A phenylalanine on a helix, with alanines and an isoleucine nearby, marks the site on this target, a LuxR-family bacterial regulatory protein from Nocardiaceae. The binder is a nanobody of 119 residues.

Target sequence: MEFVQSTRMAPTCMAHVRGRRVNSRTPRLSAREIEVLLTWLRADSKQEVALELRVGVGTVNTHISRIRTKYINVGRPAPTKAALFARAIQDGHTTLDEW

Starting binder: QVQLVESGGGLVQPGGSLRLSCAASGSVSSILLMGWYRQAPGEQRESVASMFNDGDTIYADSVKGRFTISRDNAKNTVALQMNSLKPEDTAVYYCHALDFGRRRAESYWGQGTQVTVSS

In silico complex, binder last:
Amino acid sequence: MEFVQSTRMAPTCMAHVRGRRVNSRTPRLSAREIEVLLTWLRADSKQEVALELRVGVGTVNTHISRIRTKYINVGRPAPTKAALFARAIQDGHTTLDEW
Amino acid sequence: QVQLVESGGGLVQPGGSLRLSCAASGSVSSILLMGWYRQAPGEQRESVASMFNDGDTIYADSVKGRFTISRDNAKNTVALQMNSLKPEDTAVYYCHALDFGRRRAESYWGQGTQVTVSS
Repeated sequence: MEFVQSTRMAPTCMAHVRGRRVNSRTPRLSAREIEVLLTWLRADSKQEVALELRVGVGTVNTHISRIRTKYINVGRPAPTKAALFARAIQDGHTTLDEW
Repeated sequence: QVQLVESGGGLVQPGGSLRLSCAASGSVSSILLMGWYRQAPGEQRESVASMFNDGDTIYADSVKGRFTISRDNAKNTVALQMNSLKPEDTAVYYCHALDFGRRRAESYWGQGTQVTVSS
């Protein structure tokens, strides 16, 4: 929730064409996708995520796969957990101070 | 285990420059990023600049345009060029490495180097 406020208005060049902004390469993740992502980045296994979020492991796998597809679609593939962590930091879904 | 050794702190006048350096050793193959944090007396430690192993960088808003992070890929070293220094940059600067192996992230810290900006 707070990530939205901290990333919203950093508009050094907000007058420029929106289609070329760096933010246009940031995939739109739902609140649930962000929750699953951040929970997984702190877990040793997807089974731990499933337990914590009270869903099936299949649901966790589906969300992670959807997140990865979204990153592929914007040309920023994240094929590993470490790559997803980097994306989460780069896109402001979490901050280095929290790790 | 990762060991971090930083150097380059000191006393400098406002408007001056310093360059910090940090070398990582030990189990360095899974380091995802290296960078710098700082902590002024009575304040929380804050991120200053970080560089991912693919070269992407993150800077705190307060240092953008004045500080530049760079990396020597072969030696697992990172440097922070600090230009146009201000009294509010006074702090202990810590080298930071984030190791993200197969499981969860783990942070490693240097012992810190003092940077003092005073006329």

Numbering is sequential along each chain and follows no antibody scheme. At the start, that phenylalanine, target Phe85, meets binder Leu32, Leu98 and Phe100. All structures and effects on binding here are computed, and none is measured in an experiment. Each round makes one substitution in the template, the best design so far, and is judged against it.

## Round 1: R103D

Introduced into this binder, R103D is a predicted improvement for binding. In CDR3, Arg103 rests against target Asp44 and makes a backbone hydrogen bond to target Lys81. Aspartate keeps that bond and settles against Lys81 instead of Asp44. Removing a positive charge from beside the lysine may account for the gain. R103D enters the template.

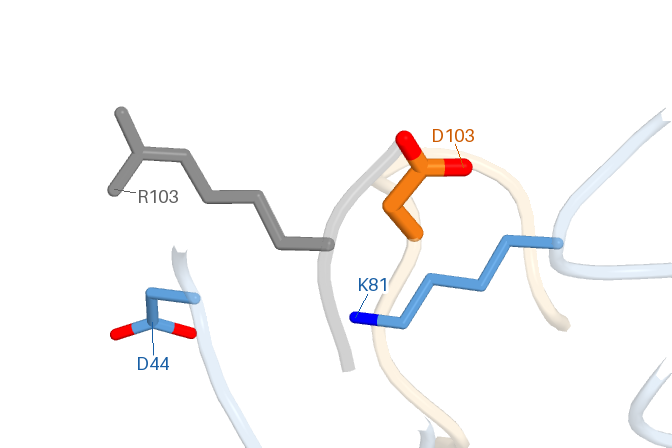
R103D, with the old side chain in gray, the new one in orange, and target Asp44 and Lys81 in blue. Each close-up shows one of several predicted models, with close polar atoms joined by dashes; only those that persist from model to model count as bonds in the text.

## Round 2: R104M

The R104M mutant is classed by the prediction as affinity-reducing. Arg104 in CDR3 only grazes target Asp44 in this template, whereas methionine lies against it. The closer fit probably fails to repay the loss of a positive charge near an acidic residue. The template keeps Arg104.

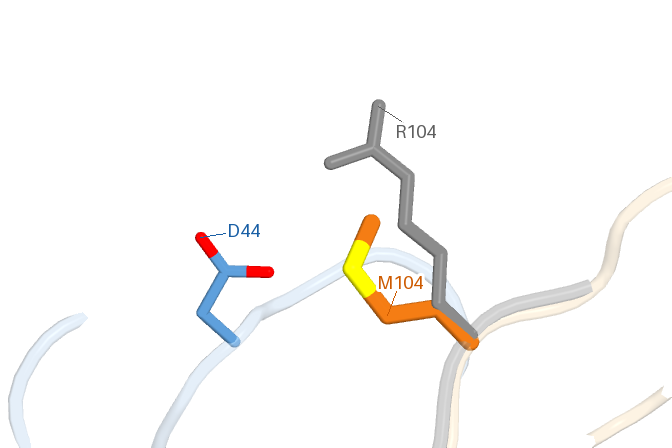
R104M beside target Asp44.

## Round 3: L33Y

Following L33Y, predicted binding to the target is sharply reduced. Leu33 in CDR1 makes a hydrophobic contact with target Leu96. The tyrosine variant cannot be placed reliably, so there are no new contacts to read, but its larger ring and polar hydroxyl may not fit where the two leucines meet. Leu33 stays.

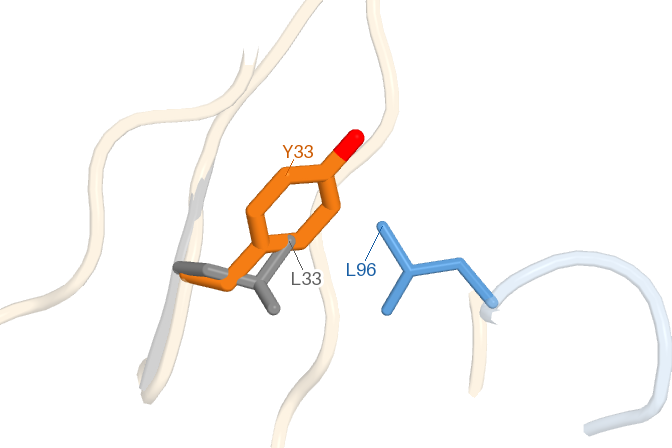
L33Y beside target Leu96.

## Round 4: S107N

With S107N, the binder is expected to bind much more tightly. Ser107 in CDR3 hardly reaches Trp99, the target's last residue, while asparagine forms a hydrogen bond to its backbone. The longer amide side chain plausibly spans a gap that the serine hydroxyl cannot. S107N joins R103D in the template.

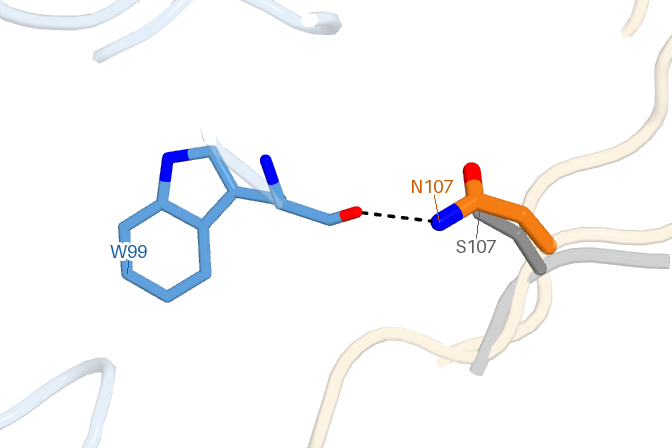
S107N beside target Trp99.

## Round 5: F52H

Modelling F52H suggests far poorer binding to the target. Phe52 in CDR2 covers target Ala86, Ile89 and Gln90 along one face of a helix. With histidine, no dependable complex emerges. The more polar ring is likely a poor partner for the alanine and isoleucine, and the substitution is dropped.

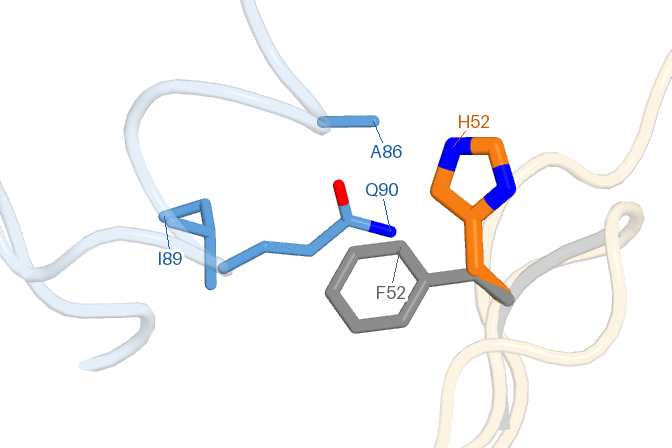
F52H laid onto the template's pose, with target Ala86, Ile89 and Gln90.

## Round 6: I58V

When I58V is applied, binding is predicted to weaken greatly. Ile58 in CDR2 only brushes target Ile89 and Gln90. With valine the binder shifts, and the new residue meets target Phe3. Binder Leu32 also gains contact with target Ala82, and binder Ala105 with target Phe85. These contacts do not explain so large a loss. Ile58 is retained.

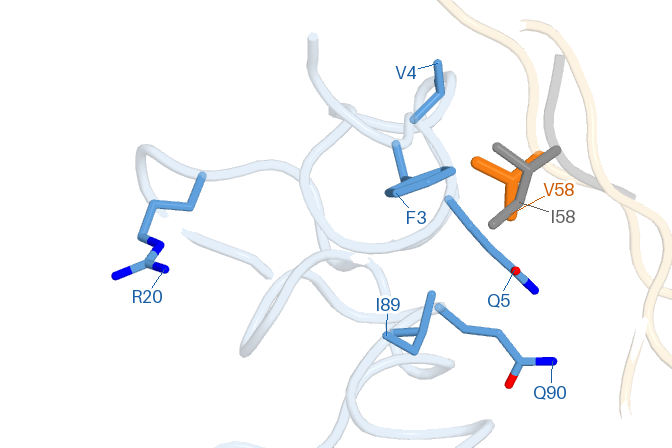
I58V among target Phe3, Arg20, Ile89 and Gln90.

## Round 7: L33G

In this binder, L33G is a large predicted setback for binding. Glycine removes the side chain that meets target Leu96, and the binder's placement becomes uncertain. It may also loosen CDR1. Taken with the tyrosine result, this suggests that the position needs a hydrophobic side chain of about leucine's size. The template is unchanged.

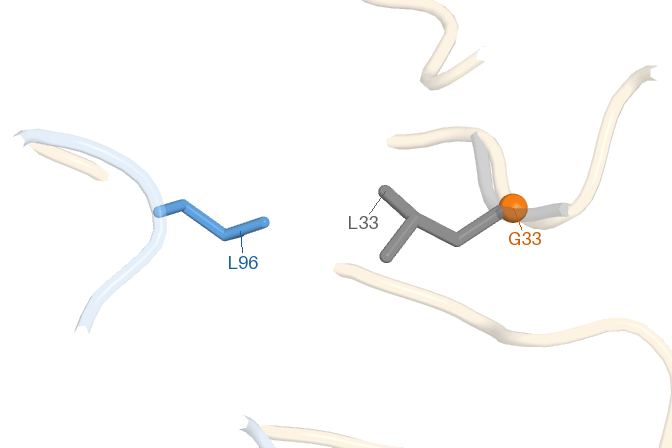
L33G laid onto the template's pose, with target Leu96.

## Round 8: L98I

The computed classification for L98I is affinity-enhancing. Both leucine and isoleucine at this CDR3 position lie against target Phe85, but in the variant binder Ala105 reaches that ring too. Moving the side-chain branch closer to the backbone may let the loop close more snugly around the phenylalanine. The template now carries L98I/R103D/S107N.

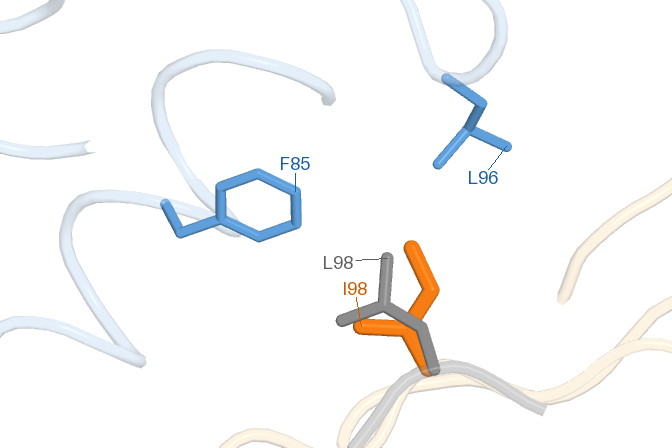
L98I beside target Phe85 and Leu96.

## Round 9: R104K

Following R104K, modelled binding is essentially unaltered. In the current template, binder Arg104 forms a salt bridge with target Asp44. Lysine keeps the bridge and also rests against the aspartate. Given the loss with methionine, the positive charge seems to matter more than the group that carries it. Arg104 stays.

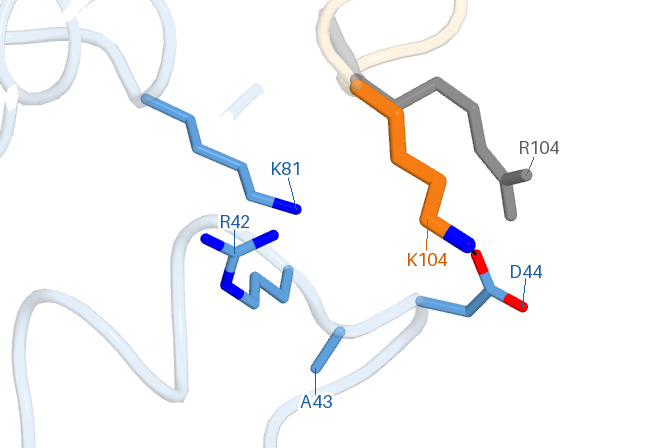
R104K with target Arg42, Ala43, Asp44 and Lys81.

## Round 10: D56S

With D56S, the binder is expected to bind about as tightly. Asp56 in CDR2 has only marginal contact with target Arg20 and Gln90. Serine makes a hydrogen bond to Gln90 as the binder moves. A new hydrogen bond need not bring a net gain, perhaps because it replaces bonds to water. D56S is not carried forward.

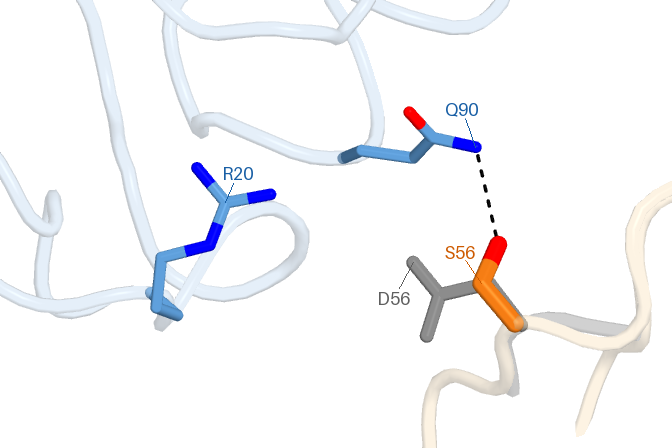
D56S beside target Arg20 and Gln90.

## Round 11: D103Q

Modelling D103Q suggests largely unchanged binding. Binder Asp103 lies against target Lys81 and makes a backbone hydrogen bond to it. Glutamine keeps only the hydrogen bond, in a shifted pose. Since a neutral residue does about as well, the gain in round 1 may owe more to losing arginine than to adding a negative charge. Asp103 remains.

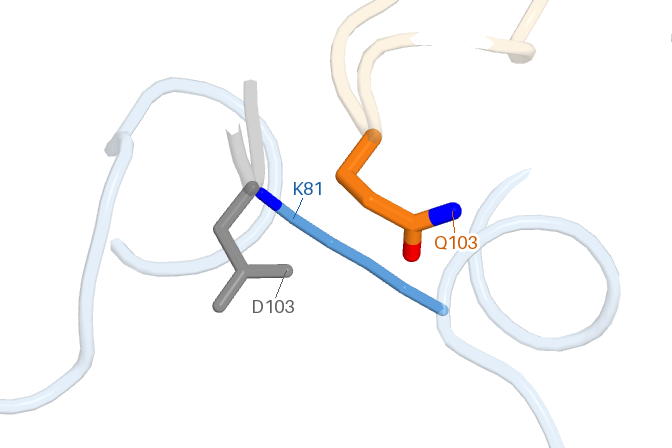
D103Q beside target Lys81.

## Round 12: I98F

When I98F is applied, the predicted hold on the target weakens sharply. Binder Ile98 touches target Phe85, and phenylalanine reaches target Leu96 as well. The binder shifts, however, and its framework Tyr37 loses a hydrogen bond to target Asp97, while its Ala105 leaves Phe85. The bulky ring appears to gain its extra contact by displacing others. Ile98 is kept.

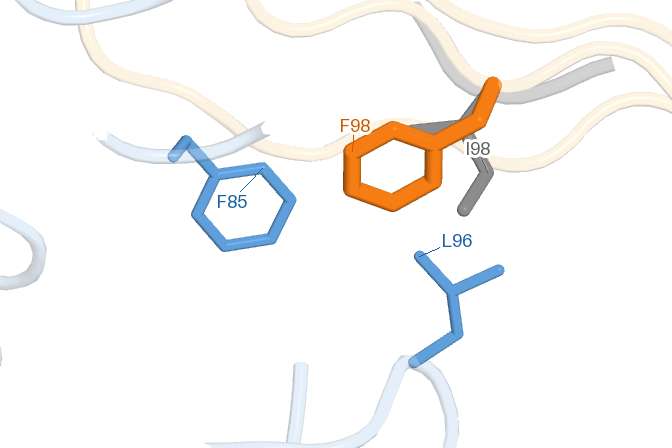
I98F with target Phe85 and Leu96, the old binder laid onto the new pose.

## Round 13: L32I

Introduced into the template, L32I is predicted to be a neutral change for binding. Leu32 in CDR1 spans target Ala82, Phe85 and Ala86, whereas isoleucine touches only Phe85. The contact with the ring may therefore be the useful one, with the alanines adding little here. The template keeps Leu32.

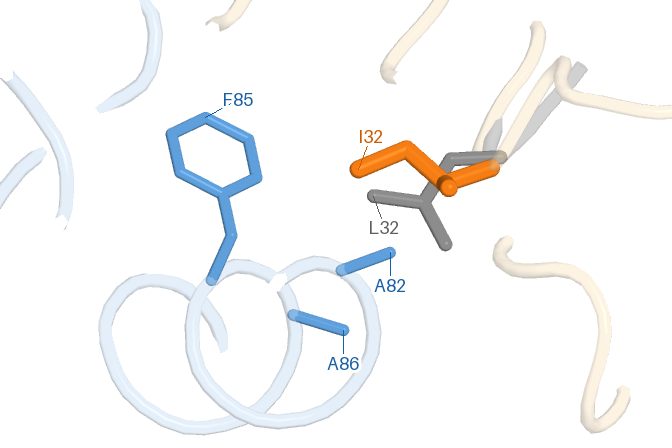
L32I beside target Ala82, Phe85 and Ala86.

## Round 14: F100M

The F100M mutant is predicted to be affinity-reducing. Phe100 in CDR3 sits against target Lys81, Ala82 and Phe85, and methionine touches the same residues, so the contacts alone do not explain the loss. A flat, rigid ring may cover this surface better than a flexible chain does. Phe100 stays.

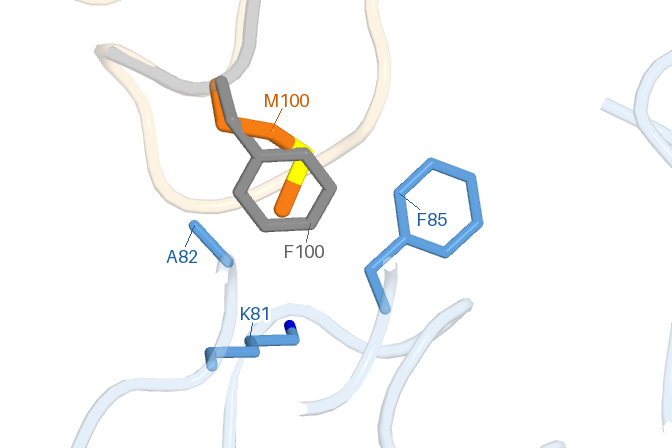
F100M beside target Lys81, Ala82 and Phe85.

## Round 15: F52L

Following F52L, computed binding stays about the same. Leucine keeps the contacts of binder Phe52 with target Ala86 and Gln90 but no longer reaches target Ile89. Set beside the histidine result, this suggests that nonpolar character counts for more here than an aromatic ring. With no gain, Phe52 is retained.

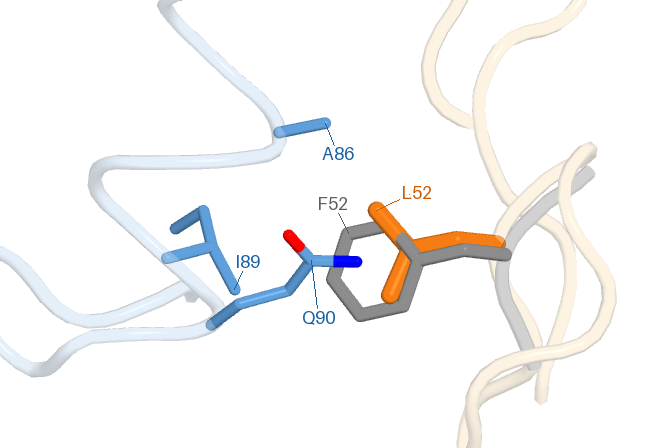
F52L beside target Ala86, Ile89 and Gln90.

## Round 16: D54I

With D54I, the binder is expected to bind less tightly. Asp54 in CDR2 forms a salt bridge with target Arg87 and a hydrogen bond to target Gln90. The isoleucine side chain can make neither, and it only skims both residues in a shifted pose. Losing these polar links is the likely cost, and the substitution is set aside.

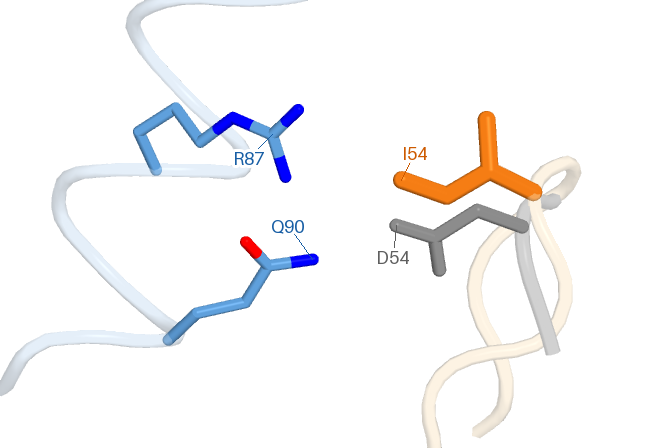
D54I beside target Arg87 and Gln90.

## Round 17: F100R

Modelling F100R suggests much poorer binding to the target. Where binder Phe100 covers target Lys81, Ala82 and Phe85, arginine yields no trustworthy arrangement of the complex. It would bring a positive charge onto a largely nonpolar patch next to a lysine, which may be why it costs more than methionine. The template keeps Phe100.

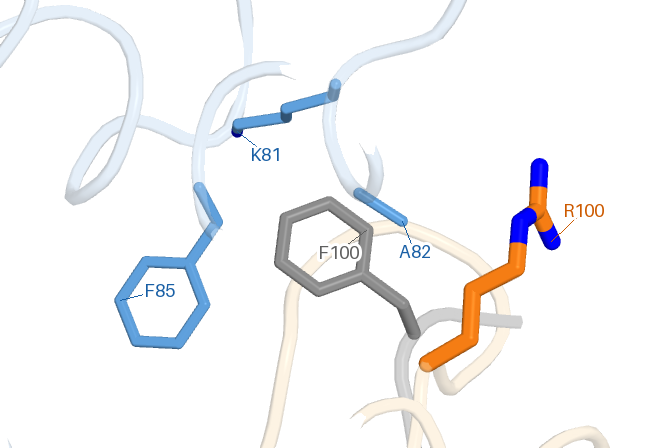
F100R beside target Lys81, Ala82 and Phe85.

## Round 18: D103Y

When D103Y is applied, binding is expected to weaken. Tyrosine preserves the backbone hydrogen bond to target Lys81 but, unlike binder Asp103, leans on target Trp40 instead of the lysine, and the binder moves. Glutamine also shifts the pose and leaves the lysine without penalty, so the bulk of the ring is a more plausible cause. Asp103 stays.

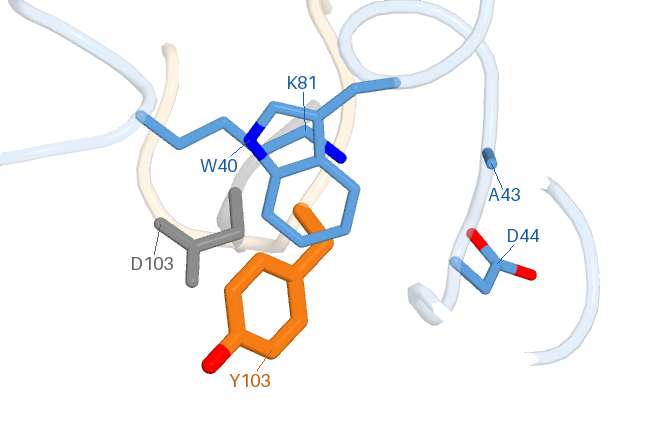
D103Y with target Trp40, Ala43, Asp44 and Lys81.

## Round 19: F52Y

Introduced into this binder, F52Y is a major predicted setback for binding. Binder Phe52 rests on target Ala86, Ile89 and Gln90, and adding just a hydroxyl leaves the complex without a reliable structure. That group may clash or be buried without a partner. With leucine tolerated and histidine disfavored, the position appears to need a wholly nonpolar side chain. F52Y is dropped.

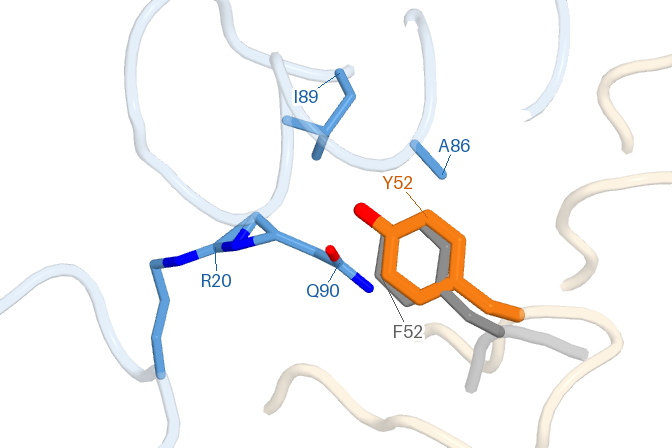
F52Y with target Arg20, Ala86, Ile89 and Gln90.

## The resulting design

The best design is L98I/R103D/S107N, with all three substitutions in CDR3. It is predicted to bind far better than the starting nanobody, and its interface is modelled with confidence.

Final binder: QVQLVESGGGLVQPGGSLRLSCAASGSVSSILLMGWYRQAPGEQRESVASMFNDGDTIYADSVKGRFTISRDNAKNTVALQMNSLKPEDTAVYYCHAIDFGRDRAENYWGQGTQVTVSS

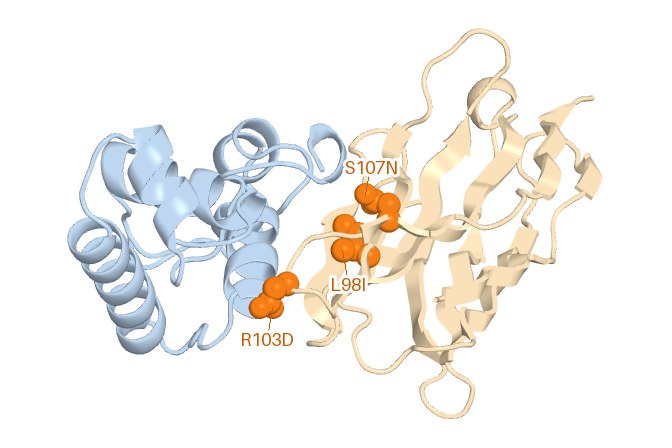
The whole final complex, with the target in pale blue, the binder in pale orange and the side chains of L98I/R103D/S107N as orange spheres.

## What this target wants from a binder

The predictions favor closely fitted nonpolar side chains around target Phe85 and its neighbors. On the binder, that means isoleucine at 98, phenylalanine at 100, and leucine or isoleucine at 32, with Ala105 touching target Phe85 and Trp99. They also favor leucine at 33 against target Leu96, and phenylalanine or leucine at 52 over target Ala86.

Around this core, they favor matched polar partners: binder Asn107 for the backbone of target Trp99, binder Asp54 for target Arg87 and Gln90, and arginine or lysine at binder position 104 for target Asp44. At binder position 103, whose backbone bonds to target Lys81, aspartate and glutamine do about equally well. Binder Tyr37 bonds to target Asp97, though no round tests it alone.

In the binder, the predictions argue against polar rings at 52, tyrosine or glycine at 33, phenylalanine at 98, methionine or arginine at 100, and arginine or tyrosine at 103. They also disfavor trading the charges at 54 and 104 for nonpolar side chains, and shortening Ile58 to valine, however light its contact with the target appears.